Researcher: The target is a MarR-type helix-turn-helix domain protein from Alphaproteobacteria, and the binder is a 78-residue minibinder.

Target sequence: MPYRASSLTEGQTLPDTARETTLKRPRARDNRQPKLALGLLPDLIGYSLRKAQIAVFQNFQNAVAPHDITPGQFGVLILIRENVGLSQSELGSAVGIDRSTMVAVIDRLESRGWVVRAPSPNDRRSYALELSPAGTALVEDLIPRVRAHERTMAKDLNKQEQAILIDLLNRVSRAS

Starting binder: MPYDFDRAFERFERLERRAYRTGERRYSNRAYRLGEEILDELRASGRASRRDLKALELRIDEHLYYGTGYAALRRARR

Co-folded model of the target and the binder:
């Protein structure tokens, strides 16, 4: 929970402006939870980001549970659906996954019966990718479930706030 | 020959640490492939619980996102 060496802070990373709000944090029903002094943790992007990531992944897994699919697998199926006939190597290059790793990813999805390979007219050393009929049906069932998951994660955010959050997260990821 | 899970996991974790330390995708890509190999061997052995298999599967999946996985999802969203 605490960051490694998180007590070694040299400068302010954030202005101290958020603590003047009048809004009370909603209280969960929890009369046995231990109380901990969190120090600087609530002011750290990494602390809040890790907490949000855990909640989002858990909710995603619950939303898609009948199908036993990971967020990464879902993303790849969407990319194949939107780019019918794109070769396996072209997809890997576009998303920055090397050829051997894309082979492993696609092998897994094919073994689940969701993806089919055909010889690629553009690259004899690779395959054109399509969703199988089962993969298409799966994605059509998953999309509303993922949209509901997204509404749950954003239930206290309006559309503008959600767009700002996504933009801010993208800016943070580019800082490295 | 029996699969050496201890050695394979040690290699997997070294790749994870290198990926974390450097941010270089080649280590995430290698970690993903080795992780999938370990997962397949664990499933074939029948010795790992469903919960442990799922935890490893999700740990492996994160290597699709470190570096490039989120970029792919952003492009797909438009």
């Amino acid at each position: 929970m605490p960051y490694r060496a998180s007590s070694l802070t040299e400068g302010q990373t954030l202005p101290d402006t958020a603590r003047e709000t009048t809004l009370k944090r909603p209280r969960a029903r929890d009369n046995r939870q231990p109380k901990l002094a969190l120090g600087l943790l609530p002011d750290l992007i990494g602390y809040s980001l890790r907490k949000a990531q855990i909640a989002v992944f858990q909710n995603f897994q619950n939303a898609v549970a009948p199908h036993d699919i990971t967020p990464g697998q879902f993303g790849v199926l969407i990319l194949i659906r939107e780019n019918v006939g794109l070769s396996q190597s072209e997809l890997g290059s576009a998303v920055g996954i090397d050829r051997s790793t894309m082979v492993a990813v696609i092998d897994r999805l094919e073994s689940r019966g969701w993806v089919v390979r055909a010889p690629s007219p553009n690259d004899r050393r690779s395959y054109a990718l399509e969703l199988s009929p089962a993969g298409t049906a799966l994605v059509e069932d998953l999309i509303p479930r993922v949209r509901a998951h997204e509404r749950t994660m954003a239930k206290d955010l309006n559309k503008q706030e959600q767009a700002i959050l996504i933009d801010l997260l993208n800016r943070v990821s580019r800082a490295s | 020959m029996p699969y050496d899970f201890d050695r394979a996991f040690e290699r997997f974790e070294r790749l994870e640490r290198r990926a974390y330390r450097t941010g270089e995708r080649r280590y995430s890509n290698r970690a993903y492939r080795l992780g999938e190999e370990i997962l397949d061997e664990l499933r074939a052995s029948g010795r790992a619980s469903r919960r442990d298999l799922k935890a490893l599967e999700l740990r492996i999946d994160e290597h699709l996102y470190y570096g490039t996985g989120y970029a792919a999802l952003r492009r797909a969203r438009r």

Where do they meet?

Modeller: At a mostly helical site that includes target T70 to G72 and the stretch from V95 to R108, facing the binder's second and third helices. All structures and binding outcomes here come from computation, not measurement.

Researcher: What happens with binder mutations D to Y at position 61 and Y to F at position 65?

Modeller: They are expected to reduce affinity greatly. In the third helix, binder D61 hydrogen-bonds to target T70 and the G72 backbone, while binder Y65 bonds to the backbone of target P71. The mutant cannot be placed reliably, so lost bonds or crowding are only possible causes. The starting design remains the parent, the best so far.

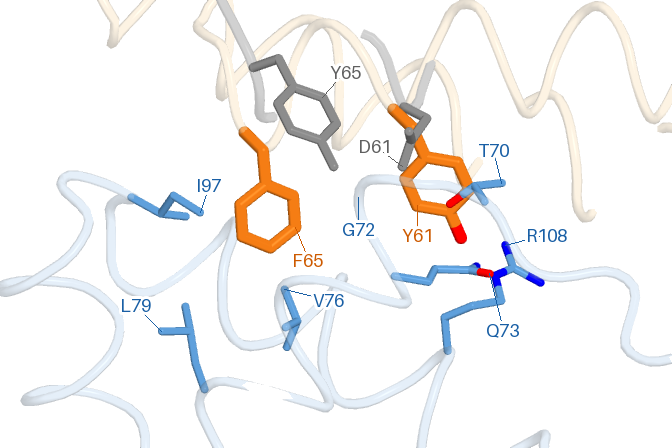
D to Y at position 61 and Y to F at position 65, overlaid on the parent's pose near target T70 and G72, with old side chains gray, new ones orange and target residues blue. Throughout, dashed lines are the polar contacts of just the one model drawn; the text follows the consensus of the predictions, so the two can differ.

Researcher: And K to R at position 54, L to N at position 58 and T to V at position 68?

Modeller: The predicted effect is negative, so the parent stays. Binder R54 keeps a salt bridge to target D68, while binder N58 trades packing on target Q61 and T70 for a hydrogen bond to Q61. Valine loses threonine's bond to the target V95 backbone and only grazes its surroundings. The binder shifts, and poorer packing may contribute.

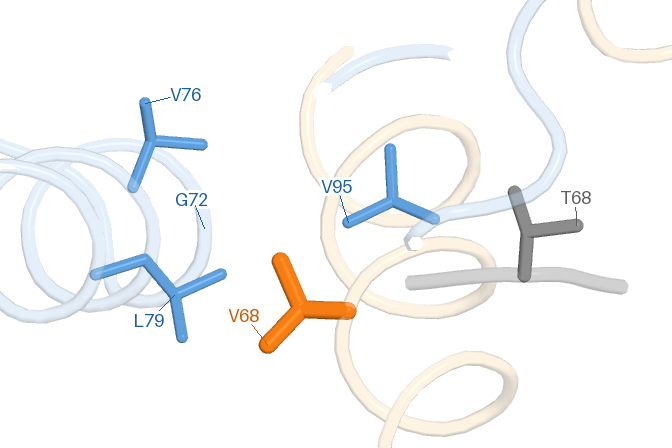
T to V at position 68 near target G72, V76, L79 and V95, with the parent overlaid on the new pose.

Researcher: What about L to Y at position 39, Y to F at position 65 and T to L at position 68?

Modeller: This design is predicted to bind more tightly and becomes the parent. The binder repositions, and its Y39, in the second helix, gains contact with target R108. Binder F65 gives up tyrosine's hydrogen bond and meets target F57. Binder L68 also loses a bond but lies against target G72, G75 and V76. Leucine plausibly fills the space those glycines leave, though no mutation can be credited alone.

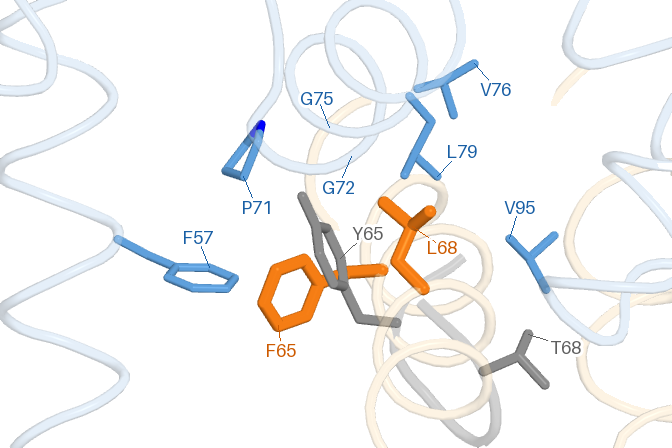
T to L at position 68 and Y to F at position 65 near target F57, G72, G75 and V76, with the parent overlaid on the new pose.

Researcher: How about E to H at position 57 and R to S at position 74?

Modeller: That is far inferior by the score and is dropped. Binder E57 rests against target T70, though close to negatively charged target D68; histidine only brushes target T70 and Q73. In the binder's tail, serine loses arginine's hydrogen bond to the target S93 backbone. Either loss could matter.

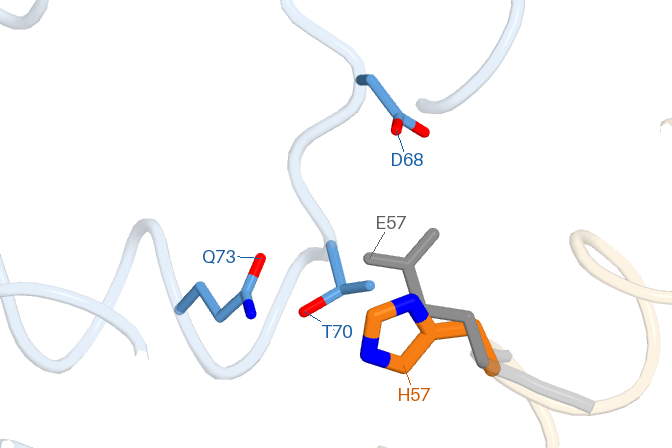
E to H at position 57, beside target D68, T70 and Q73.

Researcher: What of Y to F at position 32, D to M at position 61 and R to Q at position 74?

Modeller: Binding is predicted to be much weaker, and the parent stands. Its Y32 covers target T101, A104 and V105, while its D61 and R74 supply hydrogen bonds. No dependable arrangement emerges for the mutant. Losing D61 again is suspicious, but the other mutations may contribute.

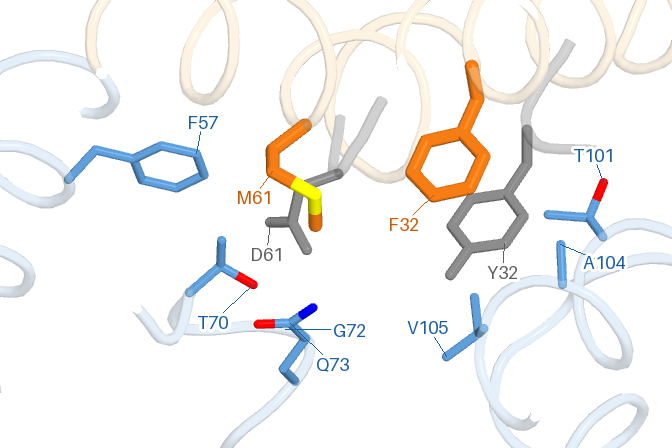
D to M at position 61 and Y to F at position 32, with target T70, G72, T101 and V105.

Researcher: And E to T at position 16 with L to H at position 58?

Modeller: The pair is expected to reduce affinity and is not kept. Position 16, in the first helix, has no lasting target contact either way, and histidine touches target Q61 and T70 just as leucine does. The binder moves and its R74 loses the bond to target S93, but the contacts offer no clear explanation.

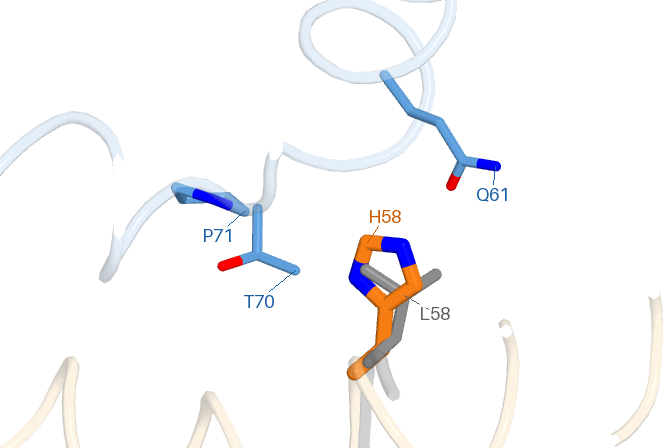
L to H at position 58, beside target Q61, T70 and P71.

Researcher: What do R to L at position 59 and A to W at position 71 do?

Modeller: Their predicted effect is negative, leaving the parent in place. Leucine loses arginine's contact with target L8. In the binder's tail, alanine sits against target V95, whereas tryptophan meets target A94 in a shifted pose. The large ring may not fit where a methyl group does.

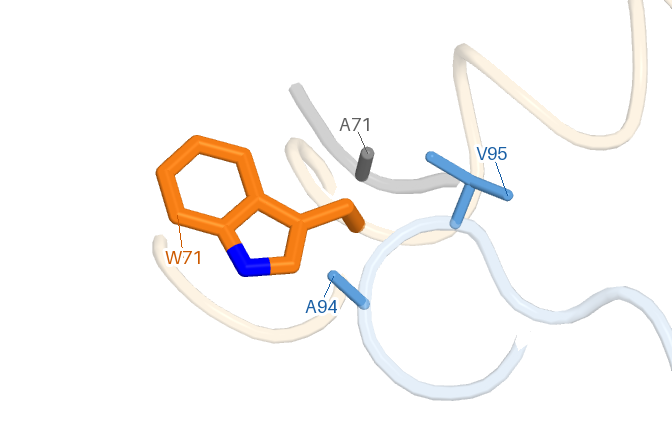
A to W at position 71, beside target A94 and V95.

Researcher: Suppose D to Y at position 61 comes with L to V at position 68?

Modeller: The design is far inferior by the score and is discarded. It has no trustworthy pose to inspect. Tyrosine removes the compact carboxylate that bonds to target T70 and G72, and valine has less reach toward target G75 and V76, so both could hurt.

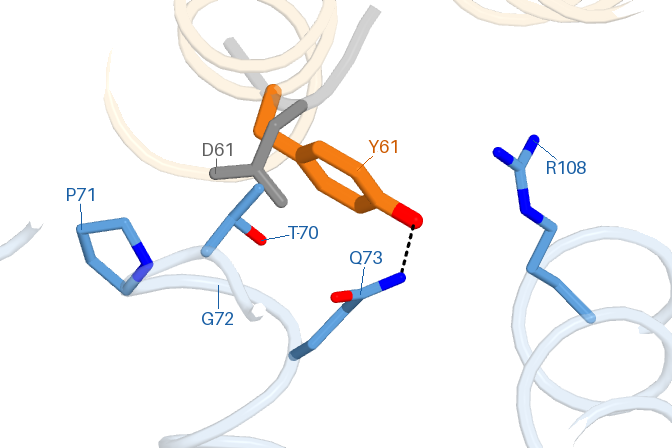
D to Y at position 61, with target T70, P71, G72 and Q73.

Researcher: And L to N at position 64 with A to Q at position 76?

Modeller: Expected affinity falls sharply, so neither is kept. Binder L64 nestles against target G72, V76 and V105, while binder A76 hardly reaches target R174. The mutant's placement is uncertain, but a polar amide on that nonpolar patch seems the likelier problem.

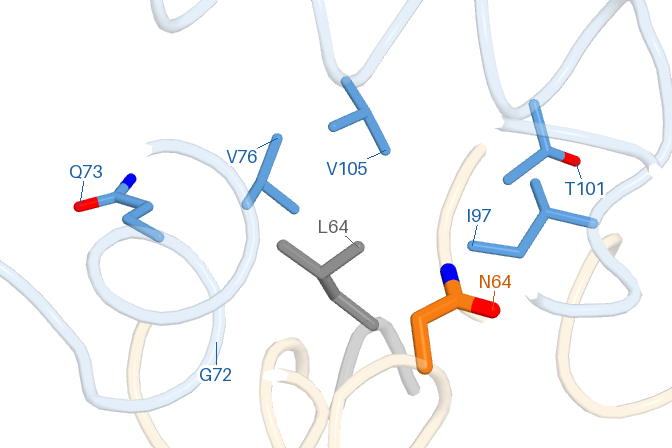
L to N at position 64, among target G72, V76, I97 and V105.

Researcher: What about E to M at position 36 and G to L at position 67?

Modeller: They are expected to enhance affinity, and this becomes the parent. Methionine replaces glutamate's salt bridge to target R108 with packing against it. Glycine only skims target V95, whereas leucine reaches target I97. Binder N29 also gains hydrogen bonds to target D98 and T101. Extra nonpolar burial and a steadier helix without glycine could both help.

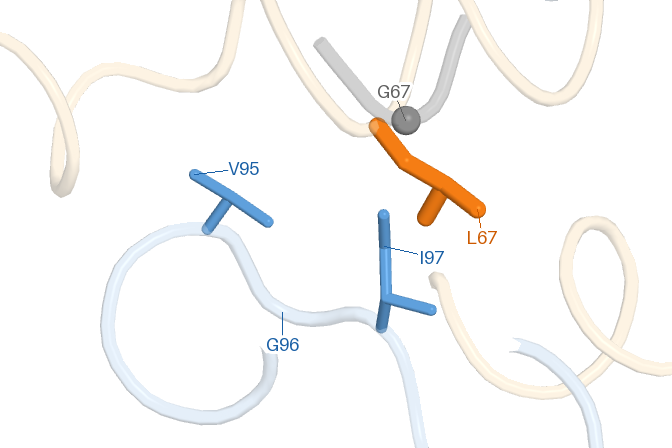
G to L at position 67, beside target V95, G96 and I97.

Researcher: And D to N at position 40 with L to A at position 73?

Modeller: This design is superior by the score and takes over as parent. Binder position 40 loses its salt bridge to target R108, and position 73 its faint touch on target A94. However, binder Y39 now hydrogen-bonds to and lies against target R108, and binder Y32 regains target A104. Neither new side chain holds a target contact, so the benefit may be indirect.

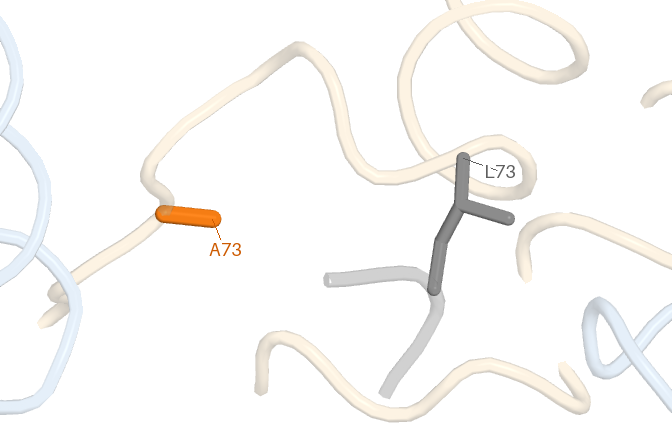
L to A at position 73, with the parent overlaid on the new pose and no target residue near enough to draw.

Researcher: What happens with R to A at both positions 7 and 30?

Modeller: Predicted affinity is about unchanged, so the parent stays. These positions, in the first and second helices, make no stable target contact as arginine or alanine.

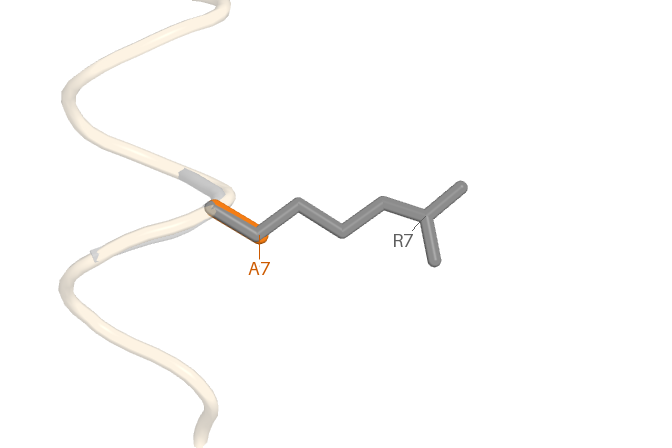
R to A at position 7, with no target residue nearby.

Researcher: How about R to E at position 18 and Y to R at position 66?

Modeller: The predicted effect is neutral, and neither is adopted. Both alter charge, but the old and new side chains alike fail to engage the target, which probably explains the tolerance.

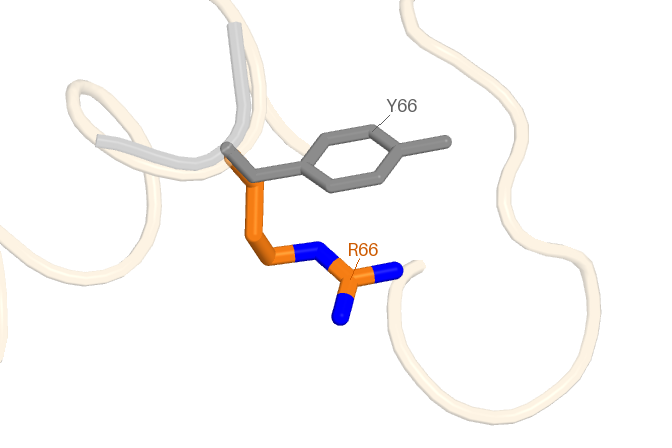
Y to R at position 66, with no target residue in drawing range.

Researcher: And Y to F at position 27 with R to A at position 30?

Modeller: The design is roughly level by the score, and the parent is retained. Neither position holds onto the target before or after. Binder R33 and R75 gain hydrogen bonds to target S100 and the A94 backbone, respectively, without evident benefit.

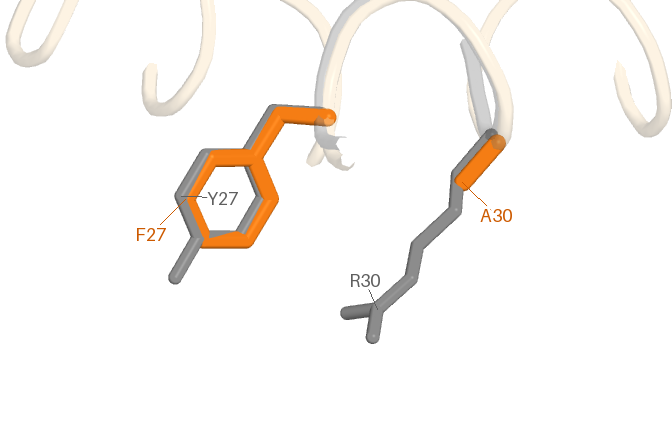
Y to F at position 27 and R to A at position 30, with no target residue close enough to show.

Researcher: What about Y to F at position 32 with E to R at position 57?

Modeller: It is predicted to bind far more weakly and is set aside. In this parent, binder E57 hydrogen-bonds to target Q73 and forms a salt bridge with target R108. Arginine pairs with target D68 instead and brings positive charge near R108. The binder shifts, its M36 and Y39 lose R108, and its F32 lacks tyrosine's contact with target A104. Repulsion is a plausible cause, though not isolated.

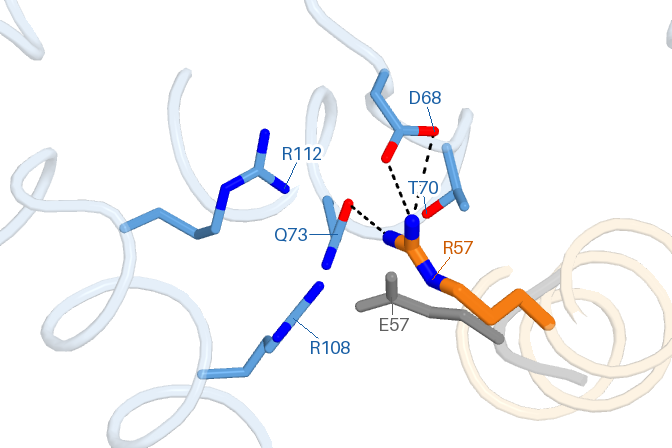
E to R at position 57, with target D68, T70, Q73 and R108.

Researcher: Which design is best overall?

Modeller: The one carrying M36, Y39, N40, F65, L67, L68 and A73, which has a confidently modelled interface and is predicted to bind far more tightly than the start.

Its sequence: MPYDFDRAFERFERLERRAYRTGERRYSNRAYRLGMEIYNELRASGRASRRDLKALELRIDEHLFYLLGYAAARRARR

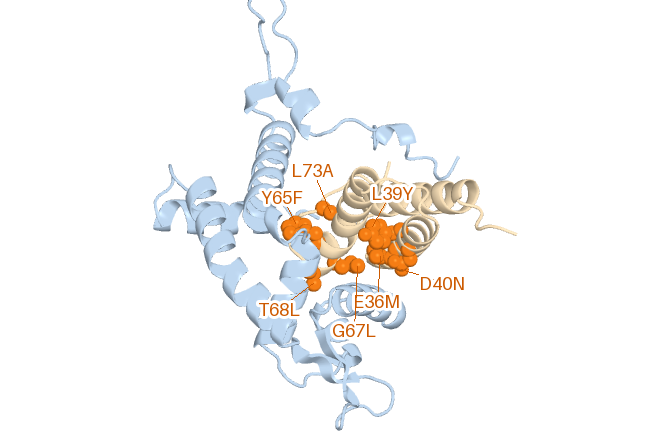
The whole final complex, with the target pale blue, the binder pale orange and side chains that differ from the start as orange spheres.

Researcher: What does this target want from a binder?

Modeller: The predictions favor a nonpolar face on the third helix: leucines at 64, 67 and 68 covering target G72, G75, V76, V95, I97 and V105, with binder F65 against target P71. Beside it they favor two acids, binder D61 bonding to target T70 and the G72 and Q73 backbone, and binder E57 engaging target Q73 and R108.

On the second helix, they favor polar binder N29 and R33 at target D98 and T101, aromatic binder Y32 over target T101, A104 and V105, and binder M36 and Y39 packed around target R108.

Because the mutations come in groups, the warnings are inferences: avoid bulky uncharged residues at binder position 61, histidine or arginine at 57, polar replacements for leucine at 58 or 64, valine at 68 and tryptophan at 71.